# Changing a helical minibinder against a DUF2442 protein

The starting design is a 64-residue minibinder that lays two helices against a DUF2442 domain-containing protein from Spirochaetales.

Target sequence: MNFSKENAKAKSVWFDDYNMWISLIDGRQLSVPKSYFPSFENASQSDLQNYELSGNGIGIHWDSLDEDLYVPNLLMQDTSVSDEKKRA

Starting design: SLMEELEDTLNQLLSETVSLIDKAQKAKAAGDTERYIKTTKRIAKYFLLIKYVTRLMREEAEAQ

Predicted starting complex, target first:
């Protein structure tokens, strides 16, 4: 599957003890440590699960946490790629 | 096509922005300053997304 910034749209988001996981519409998954976002570190699981997708998933919004993520930016940063610090 | 996907994304963002503007206007009319500011911040985020998508559309058109 060709990597494309336009295919960088979130389908769903979930959290485990340490990471935020984002499933993309093209079938890939991103993991981002919750520690990168202070607003997530202190949030309840209920607040973390209460998100909205913007523009069919190009953006993710948490109203109760006043937090927004720009999915293409996550793919352009080394913080969300696999084992290596390389763009996806 | 990529251009068609970008146009669809742009249309969705524009539709969501119109809805947010209405929500902000209602918050302002109600004197709910906190909700007005919060909604206005969200509208600003949408303009950034729109700017990104329109840049990609321009690049796609130039690659034709």
């Amino acid at each position: 599957m060709n990597f494309s910034k336009e295919n960088a749209k979130a389908k769903s988001v979930w959290f485990d003890d340490y990471n935020m996981w984002i499933s993309l519409i093209d079938g890939r998954q991103l993991s981002v440590p919750k520690s990168y976002f202070p607003s997530f570190e202190n949030a309840s699981q209920s607040d973390l699960q209460n998100y909205e997708l913007s523009g069919n998933g190009i953006g993710i919004h948490w109203d109760s946490l006043d937090e927004d993520l720009y999915v293409p930016n996550l793919l352009m940063q080394d913080t969300s790629v696999s084992d290596e610090k390389k763009r996806a | 096509s990529l251009m068609e996907e970008l146009e669809d994304t742009l249309n969705q963002l524009l539709s969501e922005t119109v809805s947010l503007i209405d929500k902000a206007q209602k918050a302002k009319a109600a004197g709910d300053t906190e909700r007005y500011i919060k909604t206005t911040k969200r509208i600003a985020k949408y303009f950034l997304l729109i700017k990104y998508v329109t840049r990609l559309m321009r690049e796609e058109a130039e690659a034709q």

Every structure and outcome here comes from computational prediction of the interface, with no affinity measured.

The binder's first helix meets target loops. Its L2 and L6 rest on target E6, T9 hydrogen-bonds to target K9, and Q12, L13 and E16 gather around target G55. The second helix lies mostly across strands. Its K38, K41 and R42 form salt bridges with target D63, D66 and E52, respectively, while K45, Y46, L49 and Y52 cover a surface that includes target S54, I58, D68 and Y70.

Each round alters the parent sequence, meaning the best design so far, and is judged against it.

## Round 1: E5S and E16H

This pair of first-helix changes underperforms in silico. Serine removes a negative charge near target E6, while histidine replaces a glutamate that hydrogen-bonds to the backbone of target G55. Losing that bond may be costly, but the variant has no reliable pose and the two effects cannot be separated.

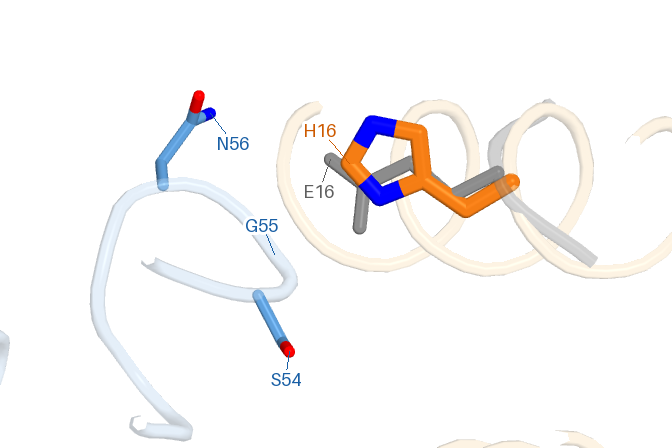
E16H overlaid on the parent's pose, with the old side chain in gray, the new one in orange, and target S54, G55 and N56 in blue. The close-ups each come from a single predicted structure, whose polar contacts are dashed; the text goes by what most predictions agree on, which may be fewer bonds.

## Round 2: K41R

With K41R in the second helix, predicted binding is essentially unchanged. Arginine preserves both the positive charge and the salt bridge to target D66, although binder K38 stops packing against target D63. The parent sequence keeps lysine.

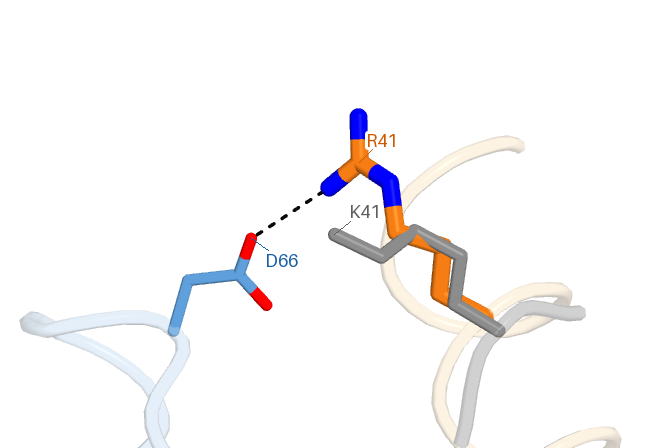
K41R beside target D66.

## Round 3: K45M

K45M gives a poorer predicted binder. The second-helix lysine lies against target D68, and the methionine variant cannot be placed with confidence. A flexible, nonpolar chain plausibly offers this acidic patch less than lysine does.

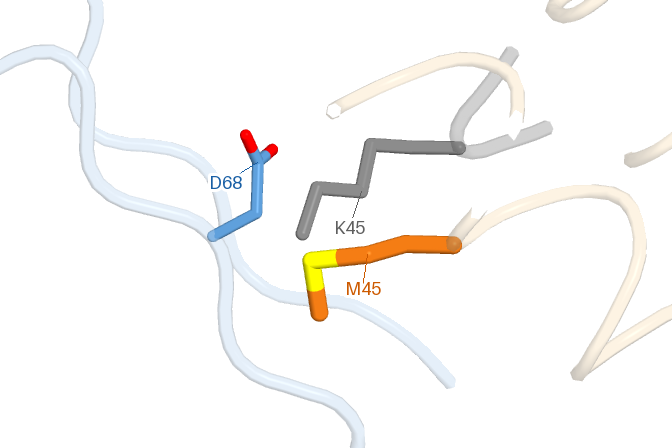
K45M with target D68.

## Round 4: L6I

L6I performs about as well as the parent sequence in silico. Both side chains reach from the first helix to rest on target E6, suggesting that this contact tolerates a shift in branching. The change is not kept.

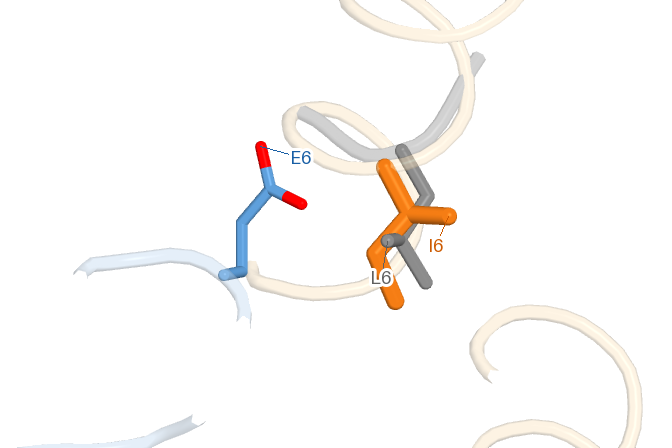
L6I next to target E6.

## Round 5: L13S

Predicted binding is reduced by L13S. Leucine in the first helix covers target G55, and no dependable pose emerges with serine. Because glycine leaves the backbone accessible, a large nonpolar partner can nestle against it, and serine is probably too small and polar for the job.

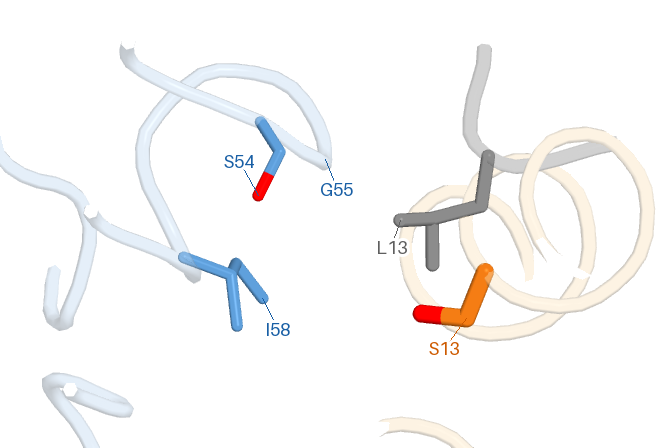
L13S with target S54, G55 and I58.

## Round 6: R42S

The R42S variant underperforms in silico. Arginine extends from the second helix to pair with target E52 and lean on target H61. Serine has neither the charge nor the reach, which may explain why the binder's placement becomes uncertain.

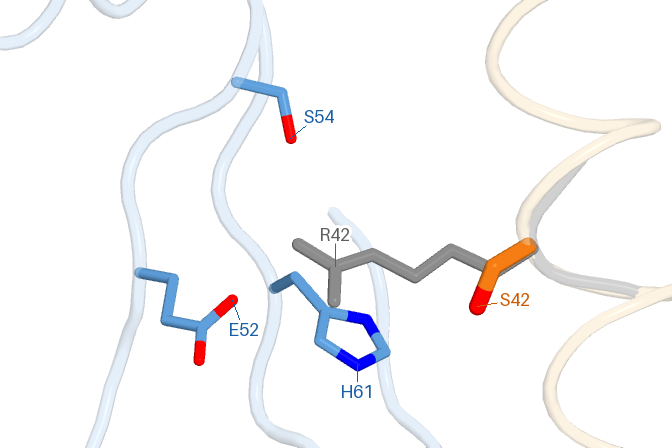
R42S overlaid on the parent's pose, with target E52, S54 and H61.

## Round 7: Y46H

Y46H improves predicted binding and enters the parent sequence. The second-helix tyrosine packs against target S54 and hydrogen-bonds to it, whereas the smaller histidine only grazes it. Elsewhere, binder L2 gains contact with target K5, and binder K38 loses its packing on target D63. These contacts do not readily explain the gain.

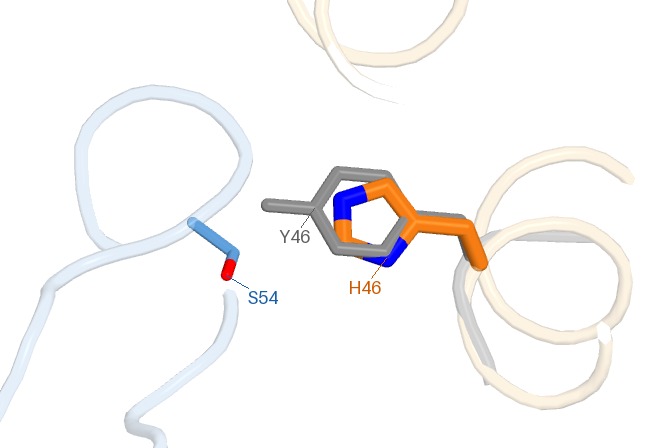
Y46H beside target S54.

## Round 8: R42K

R42K makes a poorer predicted binder. In the current parent, arginine pairs with target E52, hydrogen-bonds to target S54 and rests on target H61. Lysine retains the charge but yields no trustworthy pose, so arginine's broad, flat tip, with its extra hydrogen-bond donors, seems to matter in this setting.

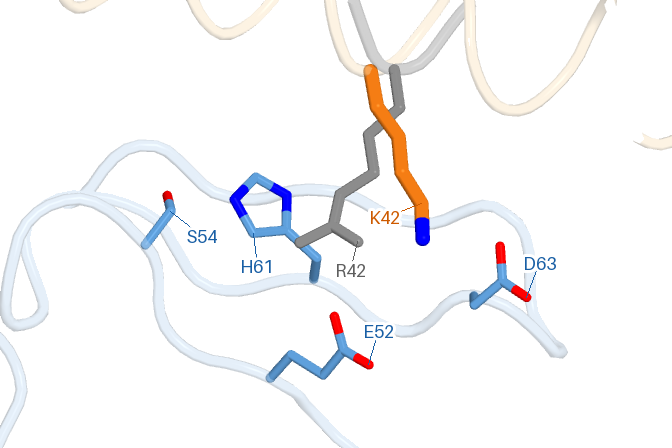
R42K among target E52, S54, H61 and D63.

## Round 9: K45F

K45F leaves predicted binding about the same and is not kept. Binder K45 by now forms a salt bridge with target D68 and also touches target Y70. Phenylalanine gives up the bridge but packs across target D68, L69 and Y70, while binder L2 and T9 lose packing on target K5 and K9. The ring's broader contact may offset those losses.

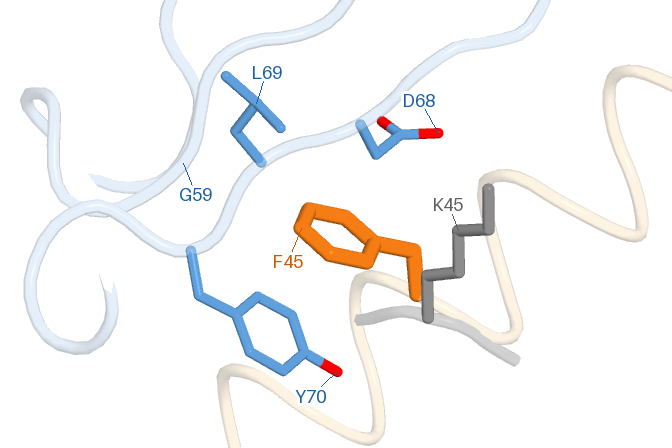
K45F with target G59, D68, L69 and Y70.

## Round 10: E5F and Y52L

Together, E5F and Y52L reduce predicted binding. In the parent, binder E5 rests on target E6, and Y52 in the second helix lies against target I58 and P72. Both replacements are nonpolar, one larger and one smaller than before. With no convincing pose, neither can be singled out.

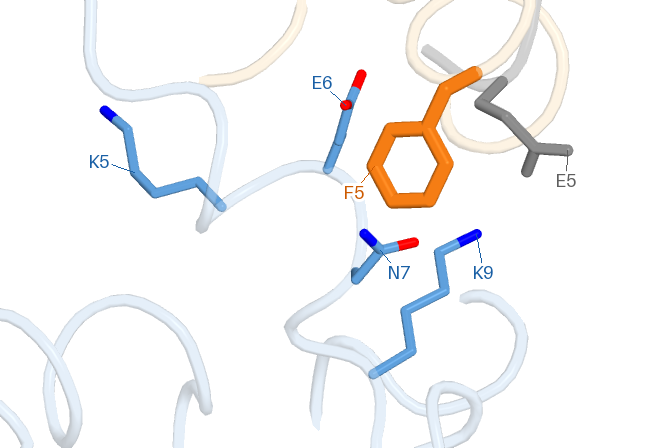
E5F with target K5, E6, N7 and K9.

## Round 11: R42K and Y52Q

R42K with Y52Q outperforms the parent sequence in silico by a wide margin, and both are carried forward. Lysine keeps the salt bridge to target E52 but drops arginine's contacts with S54 and H61. Glutamine rests on target Y70, where tyrosine lay on I58 and P72.

The whole binder shifts. Its L13 gains target S54 and its L49 gains target G59, while K38 loses a hydrogen bond to the target D63 backbone and K45 leaves target Y70. Since R42K alone underperforms on this same parent, glutamine may permit a pose in which lysine suffices. Y52Q is not tested alone.

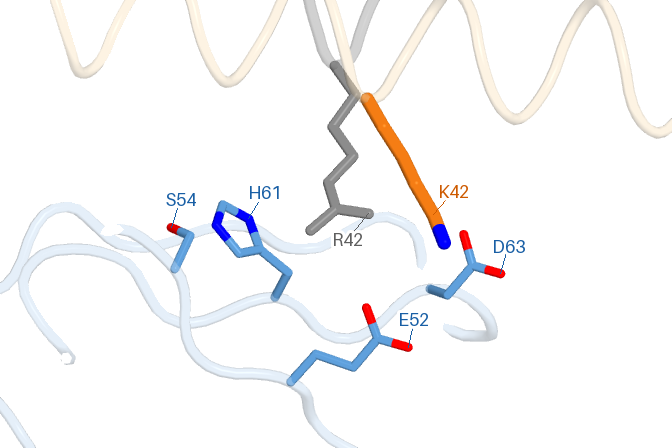
R42K with target E52, S54, H61 and D63.

## Round 12: L2D and L56F

Combining L2D and L56F gives a far poorer predicted binder. At the start of the first helix, a leucine that brushes target E6 becomes an aspartate, bringing two negative charges together. In the second helix, phenylalanine turns a faint contact with target Y70 into packing on Y70 and P72. Repulsion is a plausible cause, though this round alone cannot establish it.

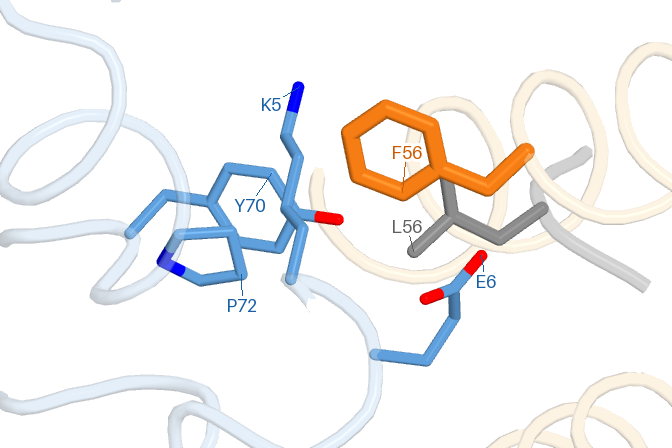
L56F with target K5, E6, Y70 and P72.

## Round 13: L6Q

Predicted binding holds roughly steady with L6Q. In the shifted pose, neither leucine nor glutamine at this first-helix position makes lasting contact with the target, which probably explains the tolerance. Leucine stays.

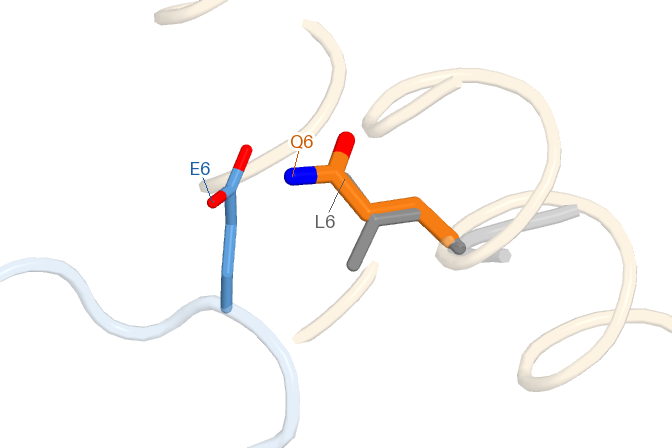
L6Q and target E6.

## Round 14: Q52F

Q52F sharply reduces predicted binding. Glutamine sits against target Y70, whereas the phenylalanine variant finds no reliable placement. A rigid, nonpolar ring may fit the shifted interface poorly, even though the earlier pose accommodates tyrosine.

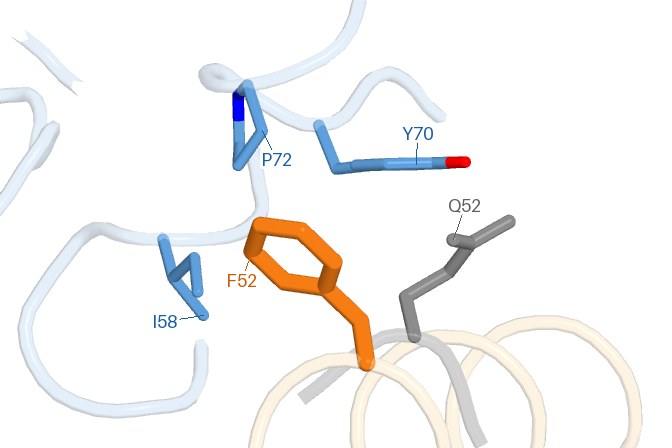
Q52F with target I58, Y70 and P72.

## Round 15: K45R

K45R underperforms in silico. Lysine now bridges both target D66 and D68. Arginine keeps the D66 bridge and adds packing and a hydrogen bond at target H61, but only rests against D68. Binder K41 also gains a bridge to D66. The new contacts apparently fail to make up for the lost charge pairing with D68.

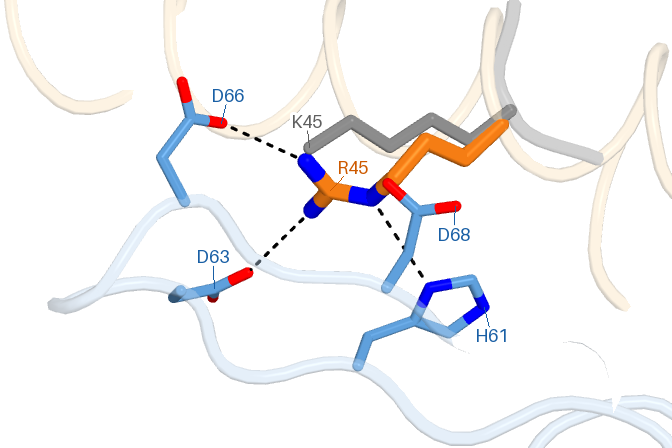
K45R among target H61, D63, D66 and D68.

## Round 16: L56F

On its own, L56F leaves predicted binding about unchanged and is not kept. The ring packs on target E6, Y70 and M76, where leucine only skims Y70, and binder T9 gains a hydrogen bond to target N7. Extra contacts therefore need not help. Because round 12 uses the same parent, its large loss points to L2D, alone or in combination with the ring.

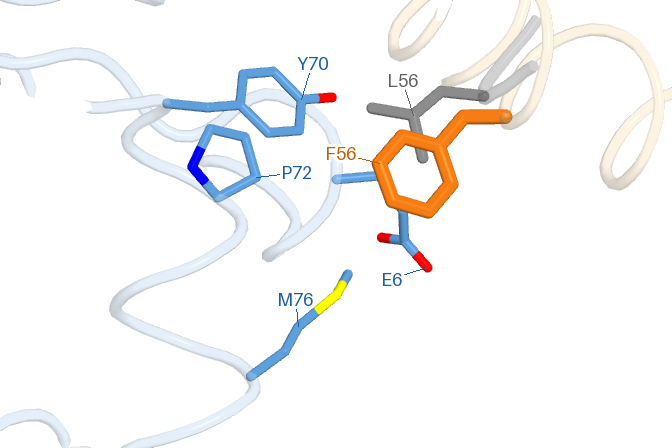
L56F with target E6, Y70, P72 and M76.

## Round 17: K45Y

K45Y is about level with the parent sequence in silico, so lysine remains. Tyrosine surrenders the salt bridges to target D66 and D68, but hydrogen-bonds to the backbone of target I60 and L69 and packs on H61, D68 and L69. Binder K41, K42 and H46 also gain contacts with target D66, H61 and S54, respectively. As with phenylalanine, an aromatic ring seems able to compensate for the missing charge.

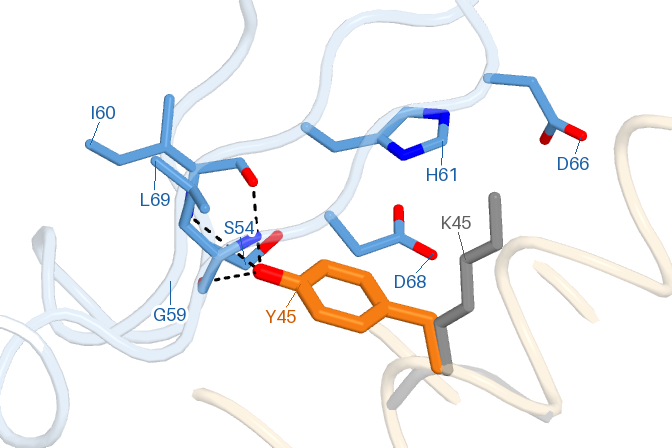
K45Y with target S54, G59, I60, H61, D66, D68 and L69.

## Round 18: E5M

E5M gives a better predicted binder and is kept. The first-helix glutamate makes only glancing contact with target N7 and K9, whereas methionine packs against K9. Lysine has a long nonpolar stem beneath its charged tip, and flexible methionine probably suits that surface.

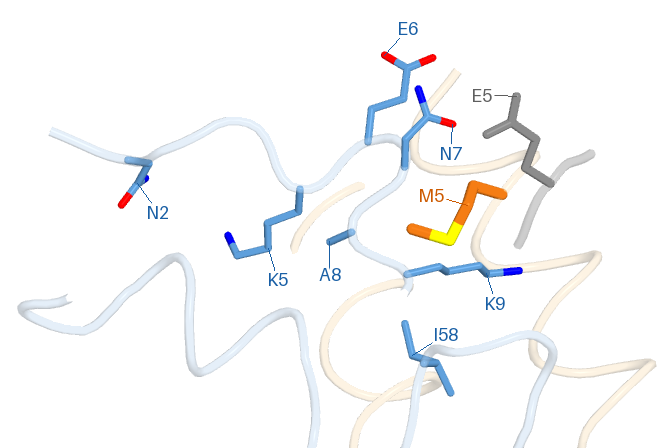
E5M with target N2, K5, E6, N7, A8, K9 and I58.

## The resulting design

The best design carries E5M, R42K, Y46H and Y52Q. It is a far better predicted binder than the starting design, and its interface is modelled with confidence.

Final sequence: SLMEMLEDTLNQLLSETVSLIDKAQKAKAAGDTERYIKTTKKIAKHFLLIKQVTRLMREEAEAQ

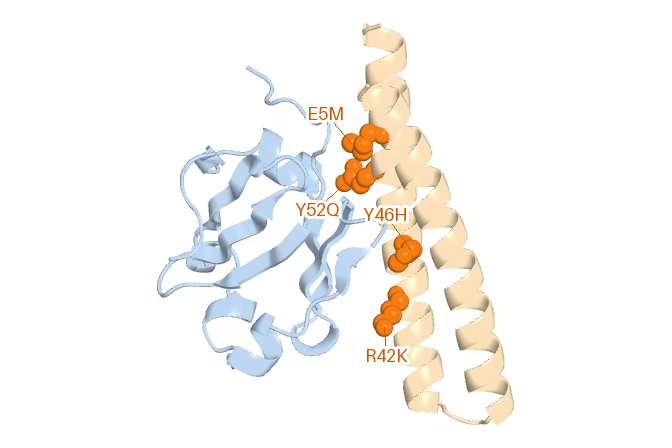
The final complex, with the target in pale blue, the binder in pale orange, and side chains that differ from the start as orange spheres.

## What this target wants from a binder

Along the binder's first helix, the predictions favor nonpolar packing against the target's loops: L2 on target K5, M5 on target K9, and L13 over target S54, G55 and I58. Binder T9 and E16 add hydrogen bonds to target K9 and the G55 backbone, though neither is tested alone. Position 6 tolerates both isoleucine and glutamine.

Along the second helix, they favor positive charges facing the acidic patch, with K42 meeting target E52 and D63, and K45 meeting target D66 and D68. Phenylalanine or tyrosine does about as well at position 45. Binder L49 covers target G59, H61 and Y70, and histidine is preferred to tyrosine at 46. The largest predicted gain comes from polar Q52, against target Y70, together with K42.

The predictions argue against serine at binder position 13 or 42, methionine or arginine at 45, phenylalanine at 52, and probably an acidic residue at 2, near target E6. They also caution against treating lysine and arginine as interchangeable: the swap is neutral at 41, unfavorable at 45, and at 42 lysine is favored only in the company of Q52.